Scientist: The target is chitosanase: MSQGKKDGVGALGQFIYFDALVMHGPGSDHASFGGIRATARKHASPPSEGGDETEWLNAVLDARVKVVREEAAHDDTSRVDTEQRTFLKARNLDLRTPLVWRTYGDRYEIS

The starting minibinder is: SEKEVLEEKLRELKEKLKEVAKTPKDKELAKILVGIVDLFLKSKDVKELIVLTLAFSSMVEAYRGKVSPALVKVAKESIKTMIKIAEVSQ

The predicted pose of the binder on its target:
Amino acid sequence: MSQGKKDGVGALGQFIYFDALVMHGPGSDHASFGGIRATARKHASPPSEGGDETEWLNAVLDARVKVVREEAAHDDTSRVDTEQRTFLKARNLDLRTPLVWRTYGDRYEIS
Amino acid sequence: SEKEVLEEKLRELKEKLKEVAKTPKDKELAKILVGIVDLFLKSKDVKELIVLTLAFSSMVEAYRGKVSPALVKVAKESIKTMIKIAEVSQ
């Protein structure tokens, strides 16, 4: 949670960071959250450094997808594409309700 | 209050996540989910509640096909309860 606030991202960015941190772990190696963030910095800057939040978060997601594919050939990237990319394409950076998503085949909504 | 009732239900579901987790993969996911619930129950920020609800859901989906139906059932009830708490906290 704290890295997202340091980078100046809103609720969507904090969700993206939390998910990546849990799945890839802390650290600075290529496949860690730190490595994902470092790769993203090659293509965009976080809002705290003057960058556009949408561009930054797309760069983070791109970096994460690359790591997932490298570590587990043809692994499922649908969580990134179905949930996080959808909210980002809608520019819902603060996760304003209503929010709709699917988990394990079921549809959920926060109103 | 409605929020207090829902939070007590979520605490019960947290304990059920641990109880129904039998396989190594079940226990791996349950540990993550319990940790998210603990953060959720401490949070005073509605946006943080929403972030944690989505994170919980994302972790469940990440284990699709890898964990038992019993764990998935309890996890789905937890998502529904977290949603209700977030909605009444707005």
């Amino acid at each position: 949670m704290s890295q997202g606030k340091k980078d100046g991202v809103g609720a969507l960015g904090q969700f993206i960071y939390f998910d990546a941190l849990v799945m890839h772990g802390p650290g600075s190696d290529h496949a860690s959250f730190g490595g994902i963030r470092a790769t993203a910095r090659k293509h965009a800057s976080p809002p705290s450094e003057g960058g556009d939040e949408t561009e930054w978060l797309n760069a983070v997601l791109d970096a994460r997808v690359k790591v997932v594919r490298e570590e587990a050939a043809h692994d499922d990237t649908s969580r990134v594409d179905t949930e996080q990319r959808t909210f980002l394409k809608a520019r819902n950076l603060d996760l304003r309700t209503p929010l709709v998503w699917r988990t394990y085949g079921d549809r959920y909504e926060i109103s | 209050s409605e929020k207090e009732v829902l939070e007590e239900k979520l605490r019960e579901l947290k304990e059920k996540l641990k109880e129904v987790a039998k396989t190594p993969k079940d226990k791996e996911l349950a540990k993550i989910l319990v940790g998210i619930v603990d953060l959720f129950l401490k949070s005073k920020d509605v946006k943080e509640l929403i972030v944690l609800t989505l994170a919980f859901s994302s972790m469940v989906e990440a284990y699709r096909g890898k964990v038992s139906p019993a764990l998935v059932k309890v996890a789905k009830e937890s998502i529904k309860t977290m949603i209700k708490i977030a909605e009444v906290s707005q």

Colleague: All structures here are computed, so every binding effect is a prediction rather than a measurement.

Scientist: Would the binder be a stronger or weaker candidate with valine in place of Leu39 and arginine in place of Leu54?

Colleague: Weaker, by prediction. Val39 loses target Phe18. Arg54 forms a salt bridge with target Glu83 but gives up Phe87 and Leu95, plausibly a poor trade in a greasy pocket, though either mutation could be responsible. The starting design remains our template, the best so far.

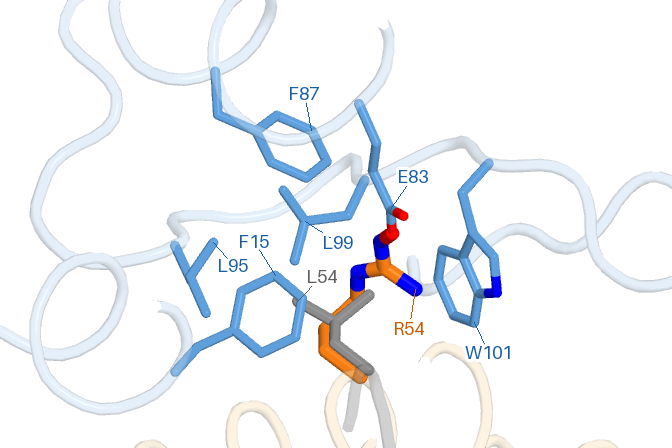
Arginine in place of Leu54 near target Phe15, Glu83 and Trp101, with the old side chain gray, the new orange and target residues blue. Here and below, any dashes link polar atoms that lie close in one sampled model; only those that persist from model to model count as bonds in the text.

Scientist: How does methionine in place of Leu54 fare against the template?

Colleague: It is predicted to fare worse. Methionine keeps leucine's contacts with target Phe15, Phe87 and Trp101 but loses Leu95. Both side chains are hydrophobic, so shape probably matters too.

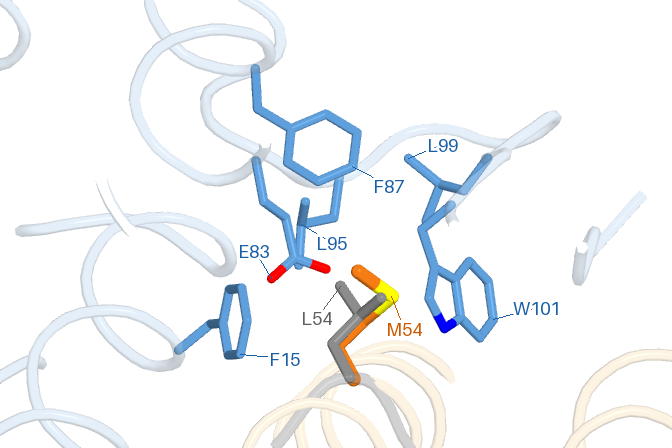
Methionine in place of Leu54, with target Phe15, Phe87, Leu95 and Trp101.

Scientist: Characterise the outcome of leucine in place of Ser58 and methionine in place of Glu61.

Colleague: Impaired binding is predicted. Both helix 3 replacements make packing contacts, but serine's hydrogen bond to target Asp19 and glutamate's to the target Tyr104 backbone disappear. The new packing apparently does not compensate.

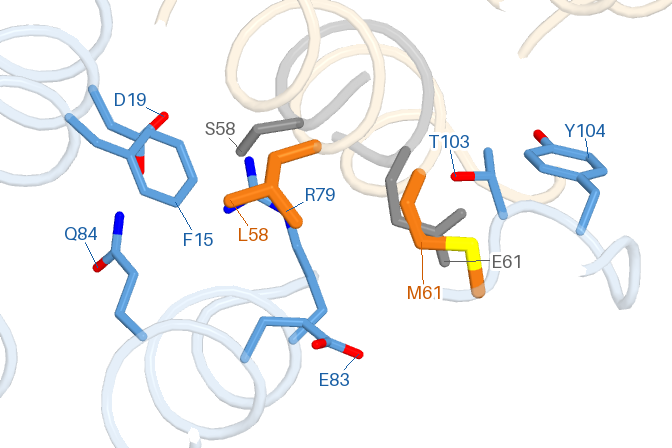
Leucine in place of Ser58 and methionine in place of Glu61, with target Asp19, Arg79 and Tyr104.

Scientist: Good or bad for binding: arginine in place of Leu54 and valine in place of Ile83?

Colleague: Very bad, by prediction. The original residues both touch target Trp101, from helices 3 and 4. Disturbing both may undermine the hydrophobic core, but no reliable binding arrangement emerges to show the new contacts.

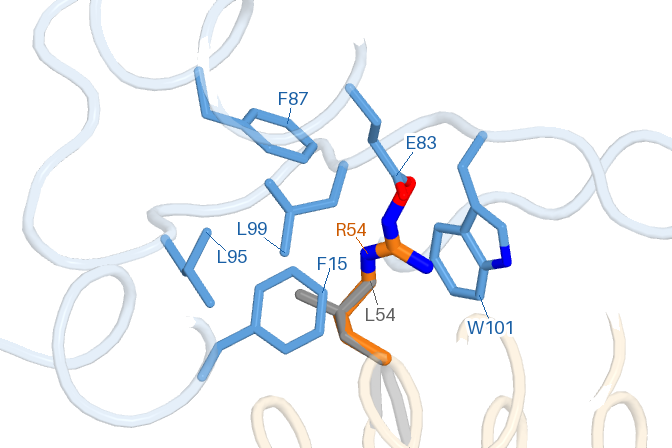
Arginine in place of Leu54, with target Phe15, Phe87 and Trp101.

Scientist: Would tyrosine in place of Lys47 and glycine in place of Arg64 hurt the binder's grip?

Colleague: Yes, weaker binding is expected. Lysine hydrogen-bonds to the target backbone at Asp94 and Leu95, whereas tyrosine only grazes Asp94. In the binder's loop, glycine swaps packing against target Tyr104 for a backbone hydrogen bond. Either loss could matter.

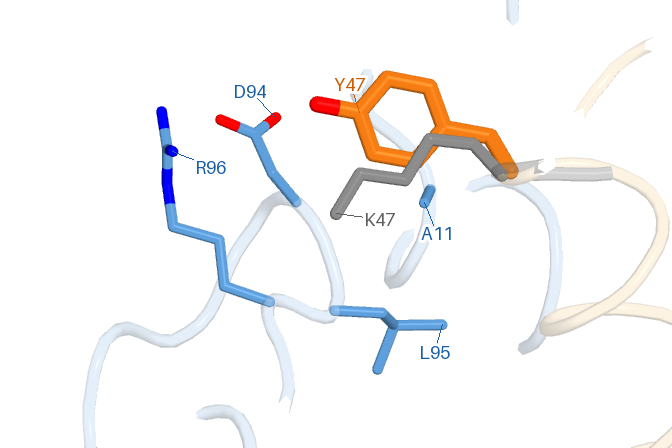
Tyrosine in place of Lys47, with target Asp94 and Leu95.

Scientist: What's the verdict on asparagine in place of Ile32 and alanine in place of Ser58?

Colleague: Favorable: stronger predicted binding, so both enter the template. Asn32 retains little of isoleucine's contact with target Val22. Ala58 still rests against target Phe15 but loses the hydrogen bonds to Asp19 and Arg79. These losses don't explain the gain, and neither mutation can take sole credit.

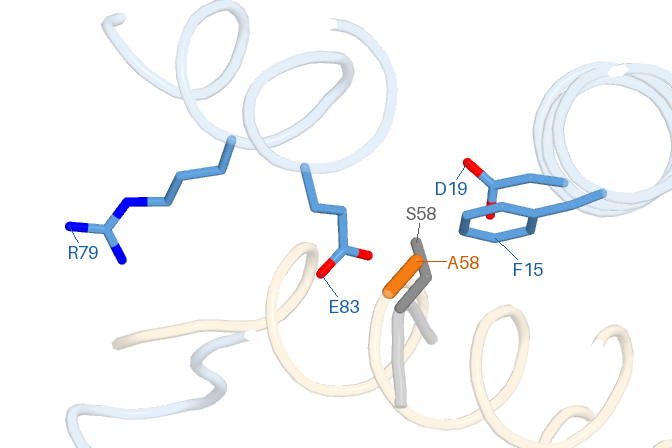
Alanine in place of Ser58, with target Phe15, Asp19 and Arg79.

Scientist: Would glutamine in place of Glu7 make a stronger or weaker candidate?

Colleague: Neither; the predictions seem equivalent. This helix 1 position has no lasting target contact with either side chain, and the template keeps glutamate.

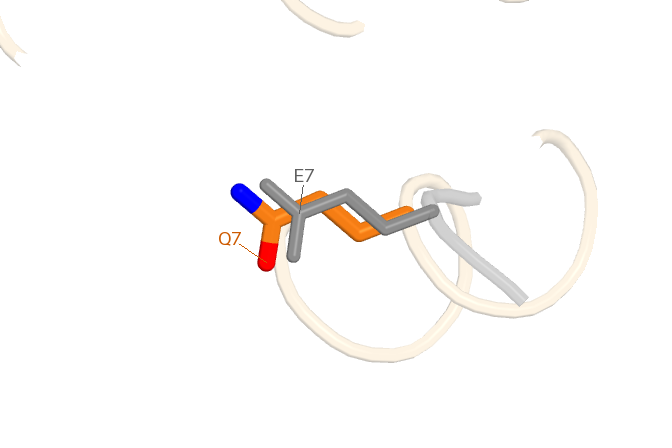
Glutamine in place of Glu7, with no target residue near enough to draw.

Scientist: How does the step with methionine in place of Ile50 and aspartate in place of Glu61 fare?

Colleague: Worse, as modelled. Met50 keeps target Ile110 but trades Leu95 for Thr97 and Leu99. Asp61 preserves the hydrogen bond to the target Tyr104 backbone and adds contact with Thr103. The contacts reveal no clear cause.

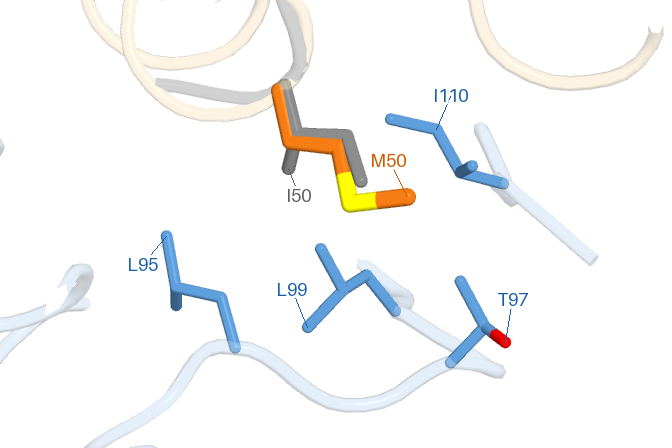
Methionine in place of Ile50, with target Leu95, Thr97, Leu99 and Ile110.

Scientist: Characterise the outcome of arginine in place of Lys47 and phenylalanine in place of Ala58.

Colleague: Impaired binding is expected. Arginine preserves lysine's hydrogen bonds. Phe58 reaches beyond target Phe15 to Arg79, Glu83 and Gln84, but binder Leu54, Ala55 and Met59 each lose packing, suggesting the ring crowds its neighbours.

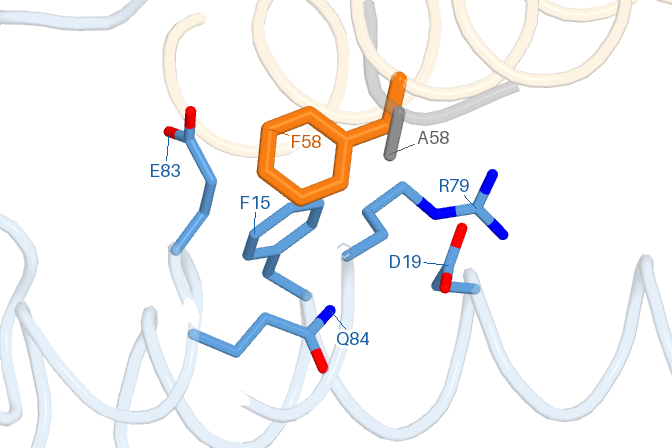
Phenylalanine in place of Ala58, with target Phe15, Arg79, Glu83 and Gln84.

Scientist: Good or bad: leucine in place of Ile36 and valine in place of Leu54?

Colleague: Very bad for predicted binding. Leu36 still meets target Phe18, while Val54 loses target Phe87 and Leu95. Valine may be too short for this pocket, although this step doesn't isolate its effect.

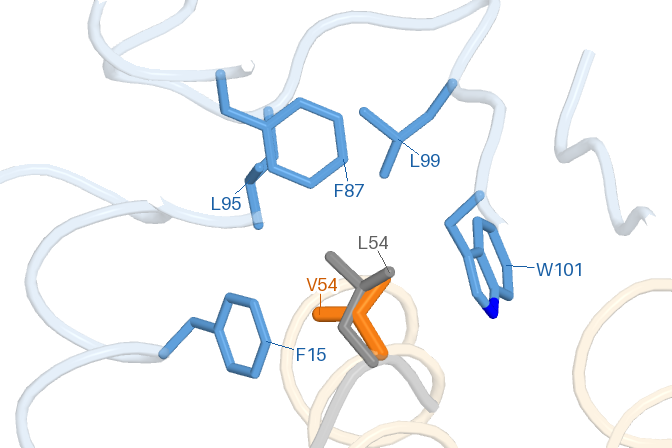
Valine in place of Leu54, with target Phe15, Phe87, Leu95 and Trp101.

Scientist: Would phenylalanine in place of Ala55 hurt the grip?

Colleague: Yes, it is predicted to weaken it. Alanine sits against target Phe15 and Phe18. The ring leaves Phe15 and reaches target Asp19 and Val22, while binder Ile36, Leu39 and Leu52 all lose Phe18, as though wedged away.

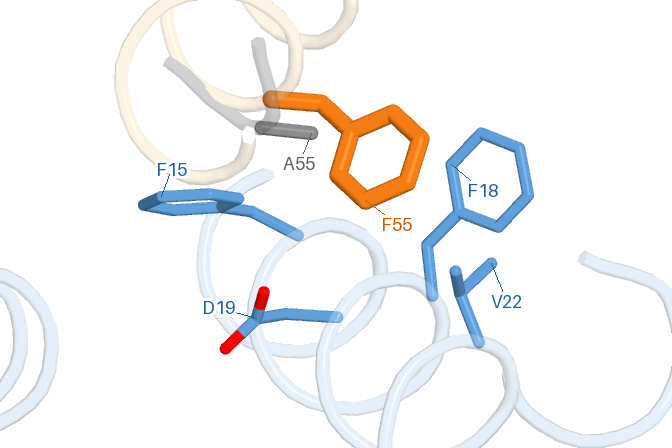
Phenylalanine in place of Ala55, with target Phe15, Phe18, Asp19 and Val22.

Scientist: What's the verdict on leucine in place of both Lys47 and Arg64 in the binder?

Colleague: Unfavorable: weaker computed binding. Leu64 stays against target Tyr104 and adds a backbone hydrogen bond. Leu47 touches target Ala11, but its side chain cannot hydrogen-bond to Asp94 and Leu95, which may be the cost.

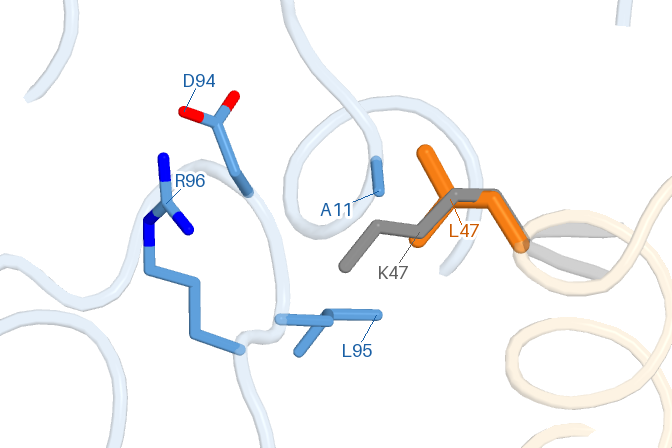
Leucine in place of Lys47, with target Ala11, Asp94 and Leu95.

Scientist: Is the candidate stronger or weaker with isoleucine in place of Ala55?

Colleague: Weaker, the prediction suggests. Isoleucine keeps target Phe15 and Phe18, but binder Ile36 and Leu52 lose Phe18, and binder Ala58 loses Phe15. As with phenylalanine, bulk here seems to disrupt the surrounding packing.

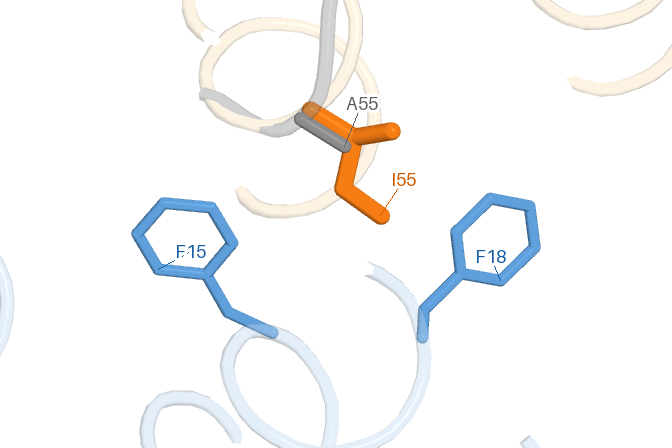
Isoleucine in place of Ala55, with target Phe15 and Phe18.

Scientist: How does arginine in place of Met59 fare?

Colleague: It is predicted to fare far better, and joins the template. Methionine lies against target Val22 and Met23; arginine keeps Val22 and forms a salt bridge with target Asp19. That pairing probably outweighs any repulsion from the target's own Arg64 nearby.

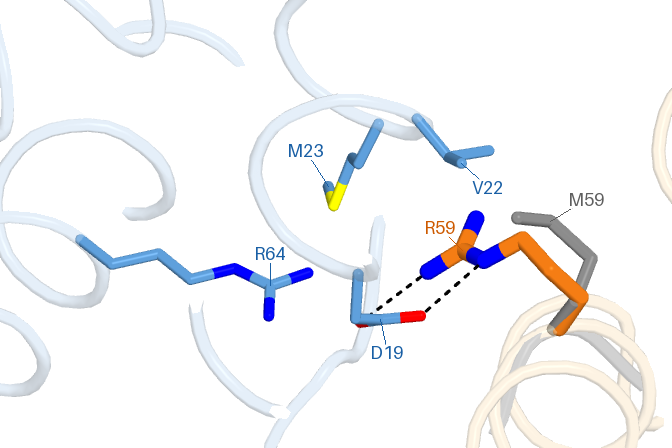
Arginine in place of Met59, with target Asp19, Val22, Met23 and Arg64.

Scientist: Characterise the outcome of tryptophan in place of Ile83.

Colleague: Impaired binding, as computed. Tryptophan keeps target Tyr108 and Ile110 but loses Trp101, and binder Thr53 parts from both Trp101 and Ile110. The broad ring seems to fit this patch less snugly.

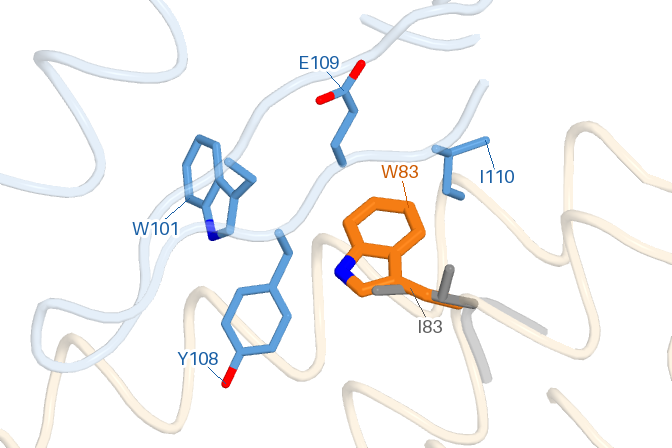
Tryptophan in place of Ile83, with target Trp101, Tyr108 and Ile110.

Scientist: Good or bad: glutamine in place of Ala58?

Colleague: Very bad, the prediction says. Glutamine keeps alanine's contacts with target Phe15 and Val80 and even hydrogen-bonds to the Val80 backbone, so contacts alone don't explain it. Together with the leucine and phenylalanine steps, it suggests limited room.

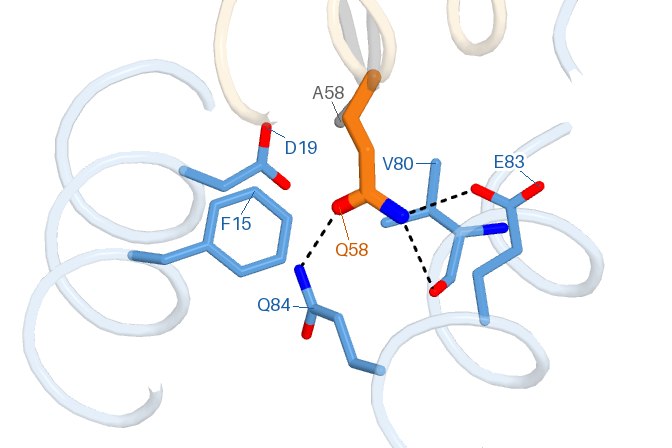
Glutamine in place of Ala58, with target Phe15 and Val80.

Scientist: Would arginine in place of Leu39 and glutamine in place of Glu61 hurt the grip?

Colleague: Yes, much weaker binding is predicted. In this template, Glu61 forms a salt bridge with target Arg79 and touches Val80; neutral glutamine loses both. Arg39 still meets target Phe18 but brings charge to a hydrophobic patch. Both may contribute.

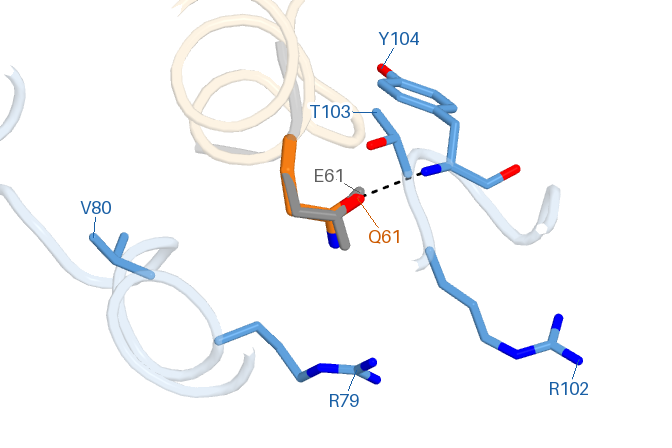
Glutamine in place of Glu61, with target Arg79, Val80, Thr103 and Tyr104.

Scientist: What's the verdict on leucine in place of Ser57?

Colleague: Unfavorable: far weaker predicted binding. Leucine touches target Trp101 and Tyr108 but cannot make serine's hydrogen bond to Trp101, and binder Thr53 loses that ring too. A small polar side chain appears to suit this spot.

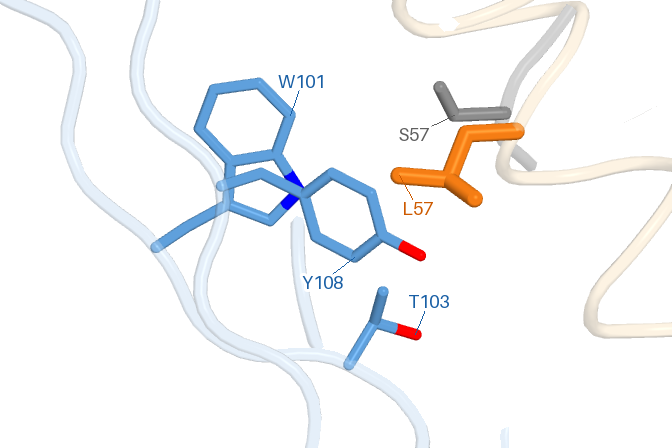
Leucine in place of Ser57, with target Trp101, Thr103 and Tyr108.

Scientist: Which design comes out best?

Colleague: The one with asparagine in place of Ile32, alanine in place of Ser58 and arginine in place of Met59. It is predicted to bind far better than the start, with a confidently modelled interface: SEKEVLEEKLRELKEKLKEVAKTPKDKELAKNLVGIVDLFLKSKDVKELIVLTLAFSARVEAYRGKVSPALVKVAKESIKTMIKIAEVSQ

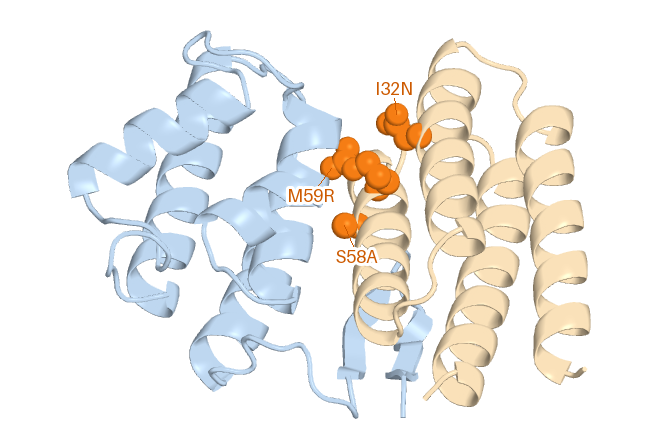
The final complex, with the target pale blue, the binder pale orange and the changed side chains Asn32, Ala58 and Arg59 as orange spheres.

Scientist: What does this target want from a binder?

Colleague: The predictions favor a closely fitted hydrophobic core centred on helix 3. Binder Leu54 nestles among target Phe15, Leu95 and Trp101, binder Ile50 and Ile83 cover target Ile110, and binder Ile36 and Leu39 cover target Phe18. Binder positions 55 and 58 do best small, as alanine.

Around that core, they favor matched polar partners: binder Arg59 for target Asp19, binder Ser57 for target Trp101 and, on the less direct evidence of paired mutations, binder Glu61 for target Arg79 and binder Lys47 for the target backbone at Asp94 and Leu95. They argue against replacing the binder's Leu54, adding bulk at positions 55, 57, 58 or 83, or trading those polar partners for extra hydrophobic surface.